Design review of an antibody Fv against a Fictibacillus SpoVT-AbrB domain protein

The target is a SpoVT-AbrB domain-containing protein from Fictibacillus, possibly a single domain of it. The site joins the amino terminus to nearby helices and strands, mixing hydrophobic side chains with acidic ones.

Target sequence: MKIEINKKYCNEKGYFYLPAVWREEFSLQSGQAVQFLVDGENIMISKNQNKPKKRIIGKRGMLTIPHHIRMKLNHKLYRIFILQMEEKILLTPIL

Starting Fv: VH: EVQLVESGGGLIQPGGSLRLSCAASGLTISDYAMSWVRQAPGKGLEWVSVLRVSGRTFYAGSVKGRFTISRDNSKNTLYLQMNSLRAEDTAVYYCARESSYYDEVVWGQGTTVTVSS VL: DIQMTQSPSSLSASVGDRVTITCRASQSINVALNWYQQKPGKAPKLLIYAANKLQSGVPSRFSGSGSGTDFTLTISSLQPEDFATYYCQQYNSPKLYTFGPGTKVDIK

Co-folded model of the target and the binder:
């Protein structure tokens, strides 16, 4: 089940803020690491397990998308979905 | 083919304990969030508990402190340990594999628990 | 907790009728709403997800609408196999799901 949040990801900026309620729910406080999976035009973000390509969540929940992923993306704006049961964040392009 | 089969229901006295099982086939249970949902006779559906992929657990207020959701990955089986049973716990209990990014929700057929008052 | 209500609690209708069932949430749930169909002795079947998206294999006579607090399930032309109880279910809460109390549809 997907929950869309009221924020968009702009690929020209390369970051977005994860709302506090979802940071708390997923144990993704500042200093926690996330990993990325590219699936077609989508980006899946989850708590880092055993992946070397990671990013650290910044102050106020800032999530920075790695440059090599941004280079693969064909769209300017992305919707941000919460996959509550999987404890993941999904970015999907706005067409 | 994905299937969920519940078992372990029966007749029990108030204050008693039961453990429900949900055997999964055609899926690896640890890859999904798993839920228990119950339905009292002639009543609606009530969410009971969820075990997320991370291993985090959540409970409805009516069962918190009395029920425990768990899984055994080697047996590919979900459990619901029900303690301090009450008459209002009488219901059909369904297990469900929650929907994911790739996969739709799957329901079991249910197992009946009767707590005689 | 997010409370869910449904209206009506029951109805009777003829084959071919247009049937409308409503669901209300106690606070905004955006579009985080499922509709389930349940027949006696059977597990619930998902019909509609995200308020208005038709689940695979569900007949096109079923449709959903609404956002925020007010939602509608519509059956455009009632069939004999549509005798069932219909439940809405919210999934907007971080920790808790809630179901509506159900709407029983009888075919006359």
């Amino acid at each position: 089940m997907k929950i869309e949040i009221n924020k968009k990801y702009c690929n020209e900026k390369g970051y977005f803020y994860l709302p506090a309620v979802w940071r708390e729910e997923f144990s993704l406080q500042s200093g926690q690491a996330v990993q990325f999976l590219v699936d077609g035009e989508n980006i899946m973000i989850s708590k880092n397990q055993n992946k070397p390509k990671k990013r650290i969540i910044g102050k106020r929940g800032m999530l920075t998308i790695p440059h090599h992923i941004r280079m693969k993306l064909n769209h300017k704006l992305y919707r941000i979905f919460i996959l509550q049961m999987e404890e993941k964040i999904l970015l999907t392009p706005i067409l | 083919e994905v299937q969920l089969v519940e078992s372990g229901g029966g007749l029990i006295q108030p204050g008693g304990s039961l453990r429900l099982s949900c055997a999964a086939s055609g899926l690896t249970i640890s890859d999904y969030a798993m839920s228990w949902v119950r339905q009292a006779p002639g009543k609606g559906l009530e969410w009971v508990s969820v075990l997320r992929v991370s291993g985090r657990t959540f409970y409805a207020g009516s069962v918190k402190g009395r029920f425990t959701i768990s899984r055994d990955n080697s047996k590919n089986t979900l459990y619901l340990q029900m303690n301090s049973l009450r008459a209002e716990d009488t219901a059909v209990y369904y297990c469900a594999r929650e929907s994911s990014y790739y996969d739709e929700v799957v329901w079991g057929q249910g197992t009946t628990v009767t707590v005689s008052s | 907790d997010i409370q869910m209500t449904q209206s009506p609690s029951s109805l009777s209708a003829s084959v071919g009728d247009r049937v409308t069932i409503t669901c209300r949430a106690s606070q905004s749930i955006n579009v985080a709403l499922n509709w389930y169909q349940q027949k006696p002795g059977k597990a619930p079947k998902l019909l509609i997800y995200a308020a208005n998206k038709l689940q695979s294999g569900v007949p096109s006579r079923f449709s959903g609408s609404g956002s925020g607090t007010d939602f509608t399930l519509t059956i455009s032309s009632l069939q004999p196999e549509d005798f069932a109880t219909y439940y809405c279910q919210q999934y907007n809460s971080p920790k808790l799901y809630t179901f509506g109390p159900g709407t029983k549809v009888d075919i006359k």

Nothing here is measured in a lab: every structure and every effect is a computed prediction. Numbering runs sequentially along each chain, with no antibody scheme. Binder residues are marked VH or VL, and unmarked residues are the target's.

At the start, VH A33, VH E98 and VL Y97 surround target M85, while VH R52 forms salt bridges with E25 and E87. Each variant is built on and compared with the incumbent, the best design so far.

The first variant changes VL Y to R at position 91 and VL S to N at position 93. The tyrosine rests against M1 and I3, and the serine grazes Q84. Due to these edits, the predicted interaction is severely undermined. No reliable pose emerges. A charge beside hydrophobic residues may be costly, though neither edit is isolated.

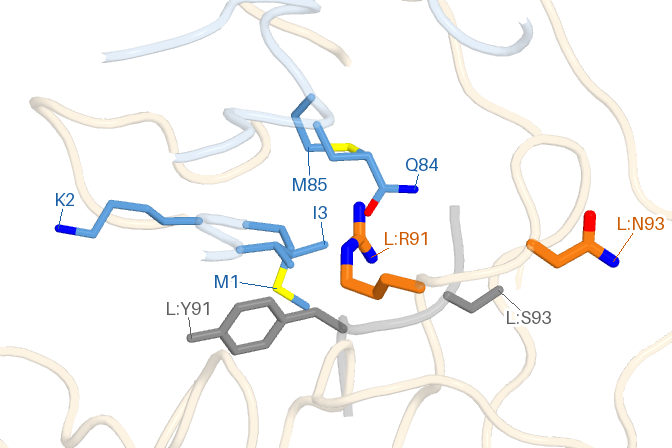
VL Y to R at position 91 and S to N at position 93 near target M1, I3 and Q84, with old side chains gray, new ones orange and target residues blue. The close-ups each come from a single predicted structure, whose polar contacts are dashed; the discussion ignores those that don't recur across predictions.

Next come VL N to M at position 34 and VL S to T at position 93, where the old residues only brush M1 and Q84, respectively. Against the target, this variant is predicted to perform worse than the incumbent. It cannot be placed with confidence, and such faint contacts do not explain the loss.

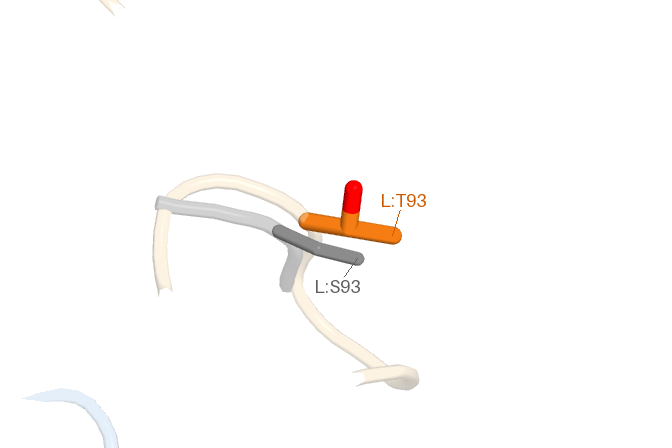
VL S to T at position 93, with no target residue close enough to draw.

Another variant pairs VH R to N at position 56 with VL Y to L at position 91. The arginine hydrogen-bonds to the E25 backbone, and the tyrosine covers M1 and I3. Predicted affinity after these edits is sharply reduced. The pose is uncertain, but shorter side chains may fail to reach either patch.

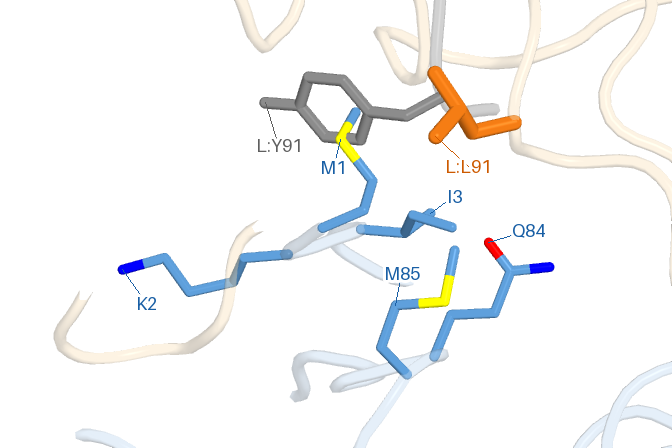
VL Y to L at position 91, near target M1, I3 and M85.

VL N to M at position 92 replaces a residue that just reaches I3. The modelled interface after this edit is plausibly as stable as before. Methionine settles against I3, a reasonable hydrophobic match that apparently adds little, and the edit is not kept.

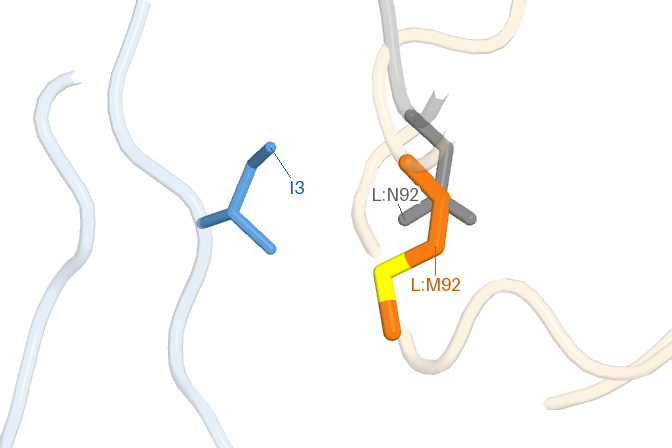
VL N to M at position 92, beside target I3.

VH V to L at position 53 lengthens a residue in marginal contact with M85. In the prediction, this mutant looks like a wash. Leucine lies against E86 and makes a backbone hydrogen bond with M85, and VH V50 and VL N30 gain contacts too, yet the incumbent stands.

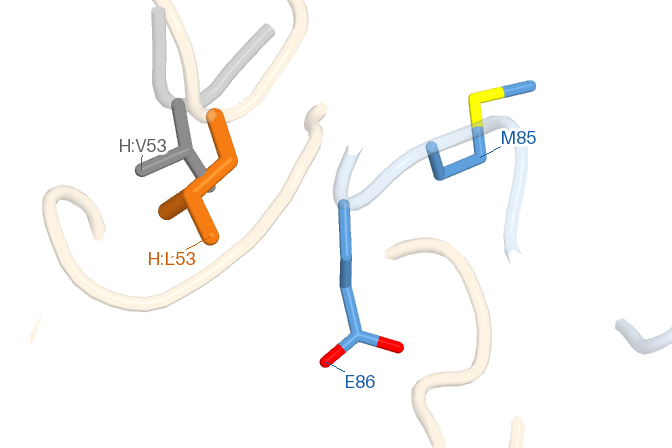
VH V to L at position 53, beside target M85 and E86.

VH Y to F at position 101 comes with VL N to W at position 92. The tyrosine hydrogen-bonds to N42, contacts M44 and L90, and bonds to E86 through its backbone, while the asparagine skims I3. With both edits, the predicted interaction is undisturbed. Phenylalanine meets L83 and L90 and retains the backbone bond, and tryptophan reaches I3 and W22. The tyrosine hydroxyl seems dispensable, but neither edit is carried forward.

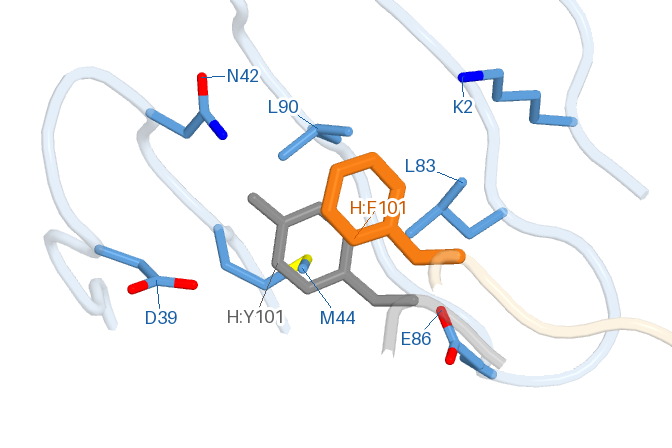
VH Y to F at position 101, among target N42, M44, L83, E86 and L90.

The next edits are VH S to Y at position 54 and VL Y to R at position 97. The serine hydrogen-bonds to E87, and the old tyrosine touches M1 and M85. This variant is predicted to perform far worse than the incumbent. It has no dependable pose. Crowding near E87 or a charge between the methionines could be responsible.

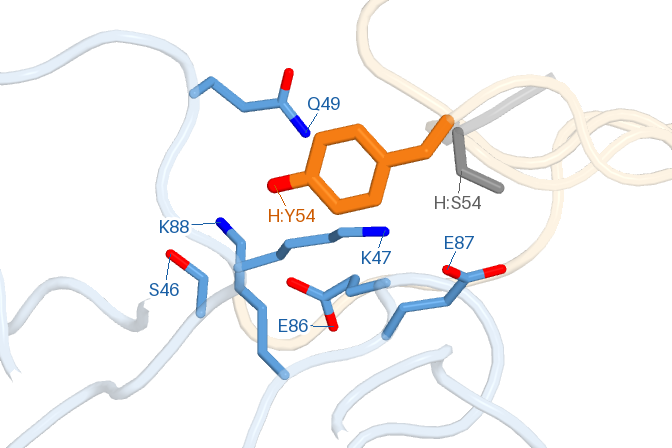
VH S to Y at position 54, near target E86, E87 and K88.

VH S to P at position 54 is then combined with VL N to M at position 92, replacing the serine bonded to E87 and the asparagine near I3. Predicted affinity after these edits is improved, and this becomes the incumbent. Proline sits against E86 and E87, VH V53 gains a backbone bond with M85, and VH R52 adds packing against E25 and M85. The methionine contacts I3 and bonds to Q84 through its backbone. Since it was neutral alone, proline probably drives the gain, perhaps by stiffening its loop, although the two may cooperate.

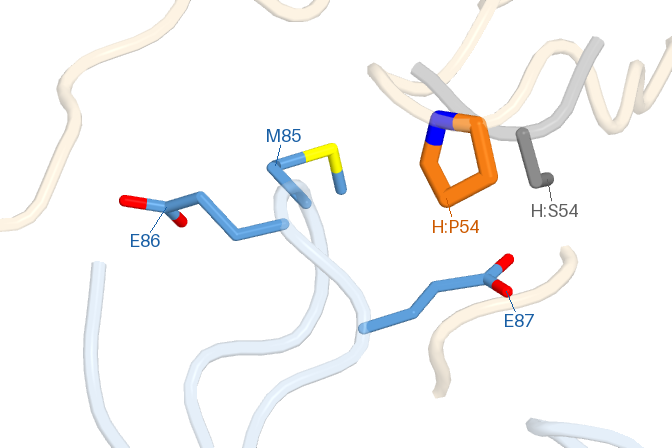
VH S to P at position 54, beside target M85, E86 and E87.

On this background come VH V to L at position 53 and VH T to K at position 57. The valine bonds to the M85 backbone and touches E86, while the threonine has no lasting contact. The modelled interface is plausibly as stable as before, and neither edit stays. Leucine repeats the valine's contacts and lysine finds no partner, which likely explains the tie.

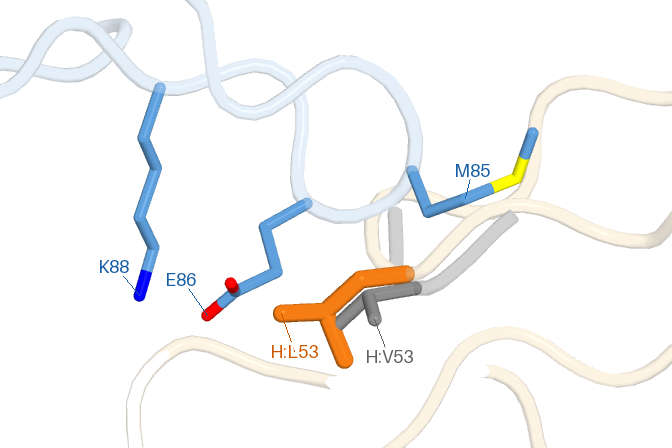
VH V to L at position 53, near target M85, E86 and K88.

VH A to Y at position 33 enlarges a residue lying directly against M85. This mutant looks like a large step backward in the prediction. No trustworthy pose is found, and the likely reason is that a ring cannot fit where the methyl group sits.

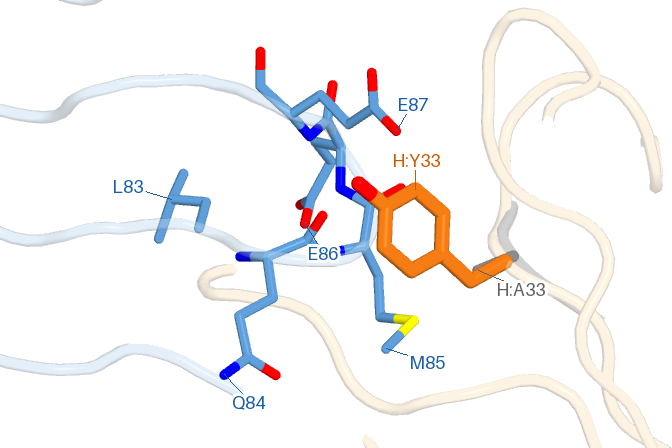
VH A to Y at position 33, overlaid on the earlier design's pose near target Q84, M85 and E86.

VH V to L at position 53 now returns alone, at the valine contacting M85 and E86. The predicted interaction is undisturbed by the edit, so the incumbent remains. Both contacts persist, as seems natural for a conservative swap. Elsewhere VL Y49 meets M1 and VH P54 leaves E86.

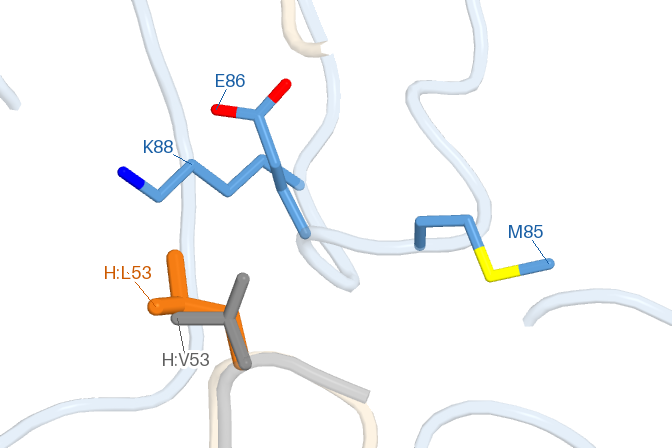
VH V to L at position 53, with target M85, E86 and K88.

VH P to L at position 54 is paired with VL N to A at position 30. The proline contacts E86 and E87, and the asparagine grazes E4. Against the target, this variant is predicted to perform worse than the incumbent. Leucine touches only E87, and alanine makes no stable contact. Neutral variants also lose the proline's E86 contact, so a looser loop or the missing asparagine is a likelier cause.

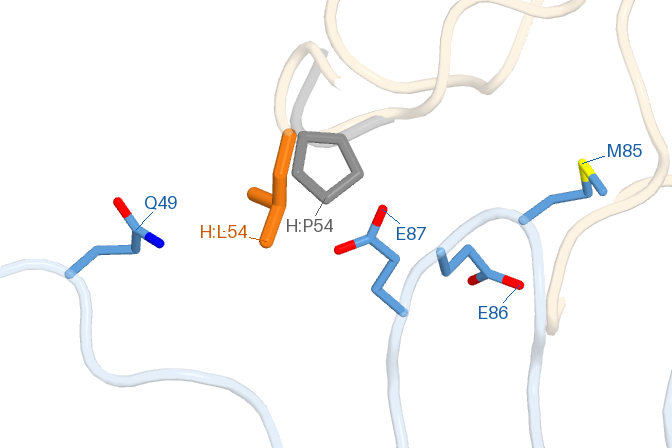
VH P to L at position 54, near target Q49, E86 and E87.

Next are VH R to Y at position 56 and VH S to Q at position 100. The arginine now hydrogen-bonds to S27 and the E25 backbone and forms a salt bridge with E87, while the serine brushes M1 and E86. Expected affinity after these edits is greatly reduced. The pose is unresolved. Losing a positive charge at an acidic patch may matter, as may crowding by glutamine.

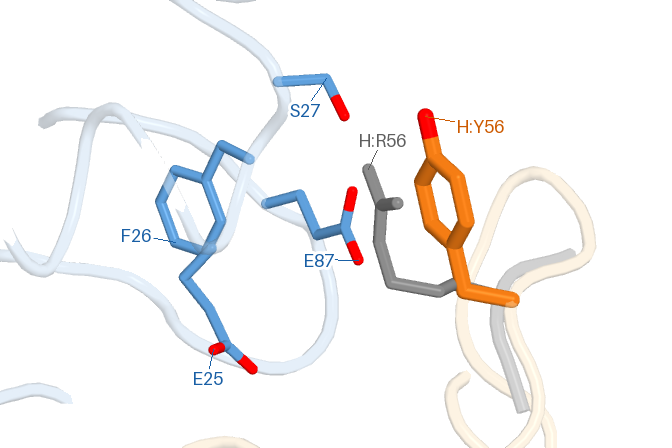
VH R to Y at position 56, overlaid on the earlier design's pose near target E25, S27 and E87.

VH V to F at position 53 and VH E to P at position 98 alter two neighbors of M85, the valine also touching E86. The modelled interface is plausibly far less stable. No convincing pose results. The ring may be too bulky, or proline may distort the third VH loop.

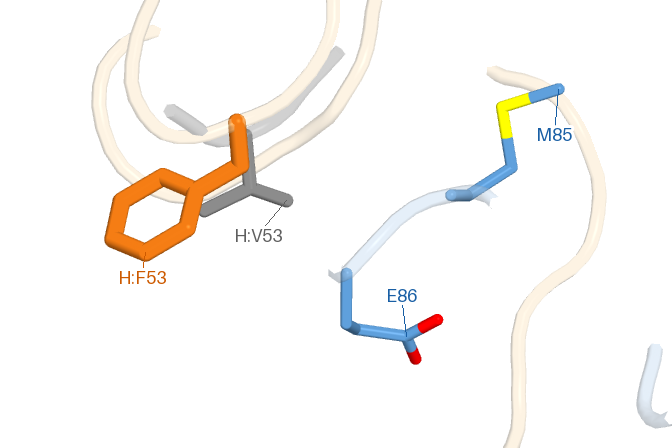
VH V to F at position 53, beside target M85 and E86.

VH V to L at position 53 is next joined by VL K to R at position 95. The valine contacts M85 and E86, and the lysine scarcely reaches E25. This mutant looks like an improvement in the prediction, and both edits enter the incumbent. Leucine preserves the valine's contacts. Arginine lies along E25, forms a salt bridge with it, and bonds to Q84 through its backbone. Leucine alone was neutral on this background, so the gain probably comes from arginine's longer reach and broader charged group.

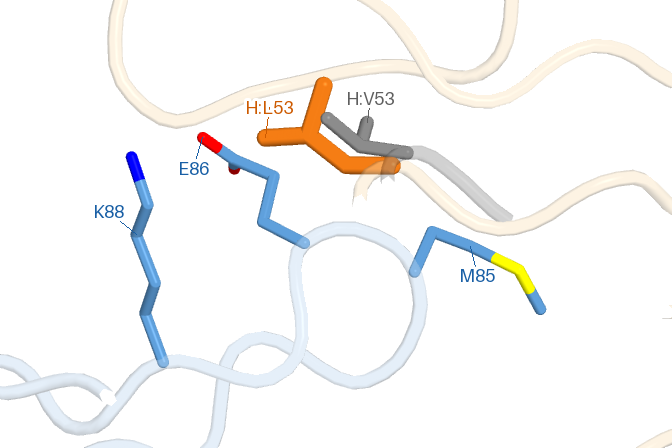
VH V to L at position 53, alongside target M85, E86 and K88.

VH R to K at position 56 comes with VH Y to L at position 102. The arginine engages E25, S27 and E87, and the tyrosine hydrogen-bonds to D39. Due to these edits, the predicted interaction is badly undermined. Lysine keeps the E25 backbone bond and E87 salt bridge but loses S27, while leucine has no consistent partner. Either lost hydrogen bond, or the missing ring, could contribute.

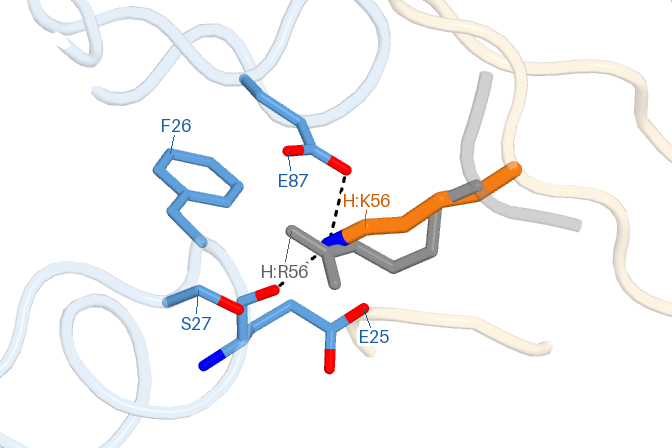
VH R to K at position 56, near target E25, S27 and E87.

VH Y to S at position 32 changes a residue with no sustained target contact. This variant is predicted to perform better than the incumbent and replaces it. Serine makes no steady contact either, but VH P54 regains E86, VH S99 shifts its hydrogen bond from M1 to E86, VH S100 shifts its packing from E86 to M1, and VH Y101 loses its bond to N42. The benefit seems indirect, perhaps from giving nearby loops room to settle.

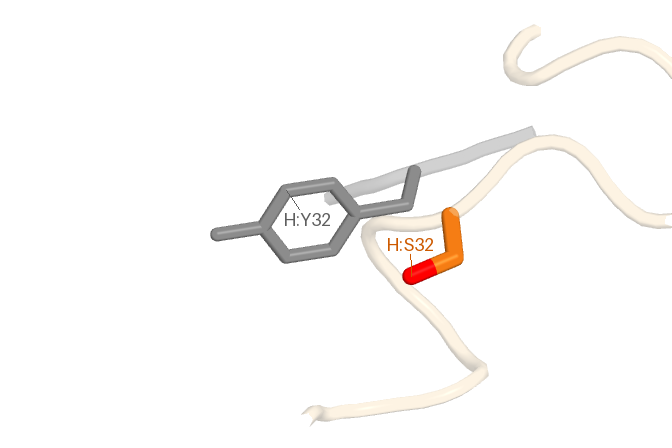
VH Y to S at position 32, with no target residue near enough to show.

The best design, predicted to be far better than the start, carries VH S32, L53 and P54 with VL M92 and R95.

Final Fv: VH: EVQLVESGGGLIQPGGSLRLSCAASGLTISDSAMSWVRQAPGKGLEWVSVLRLPGRTFYAGSVKGRFTISRDNSKNTLYLQMNSLRAEDTAVYYCARESSYYDEVVWGQGTTVTVSS VL: DIQMTQSPSSLSASVGDRVTITCRASQSINVALNWYQQKPGKAPKLLIYAANKLQSGVPSRFSGSGSGTDFTLTISSLQPEDFATYYCQQYMSPRLYTFGPGTKVDIK

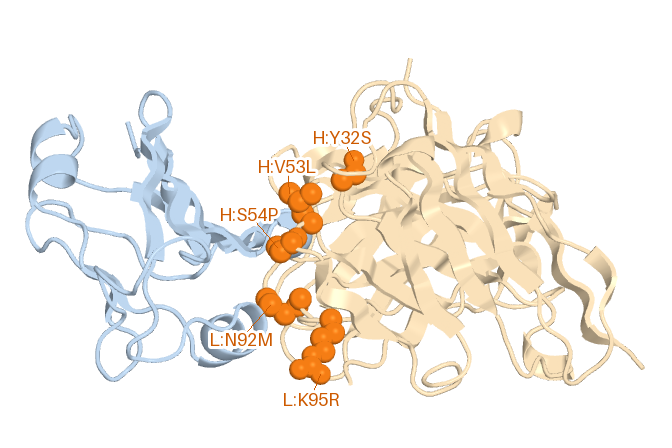
The whole final complex, with the target pale blue, the binder pale orange and side chains that differ from the start as orange spheres.

The predictions favor a snug enclosure of target M85 by small VH A33, VH V50, VH E98 and aromatic VL Y97. Beside it, they favor valine or leucine at VH 53 and proline at VH 54. Target M1 and I3 suit nonpolar cover from VL Y91, while VL 92 tolerates several side chains. Target L83 and L90 take a ring at VH 101, apparently with or without its hydroxyl. Acidic E25 and E87 are best served by arginines at VH 52, VH 56 and VL 95, and away from direct contact, serine is preferred to tyrosine at VH 32.

The clearest thing to avoid is bulk at VH 33. On evidence from paired edits only, the predictions also discourage replacing VL Y91, VL Y97, VH Y102 or VH R56, putting rings at VH 53 or VH 54, enlarging VH S100, and placing proline at VH 98.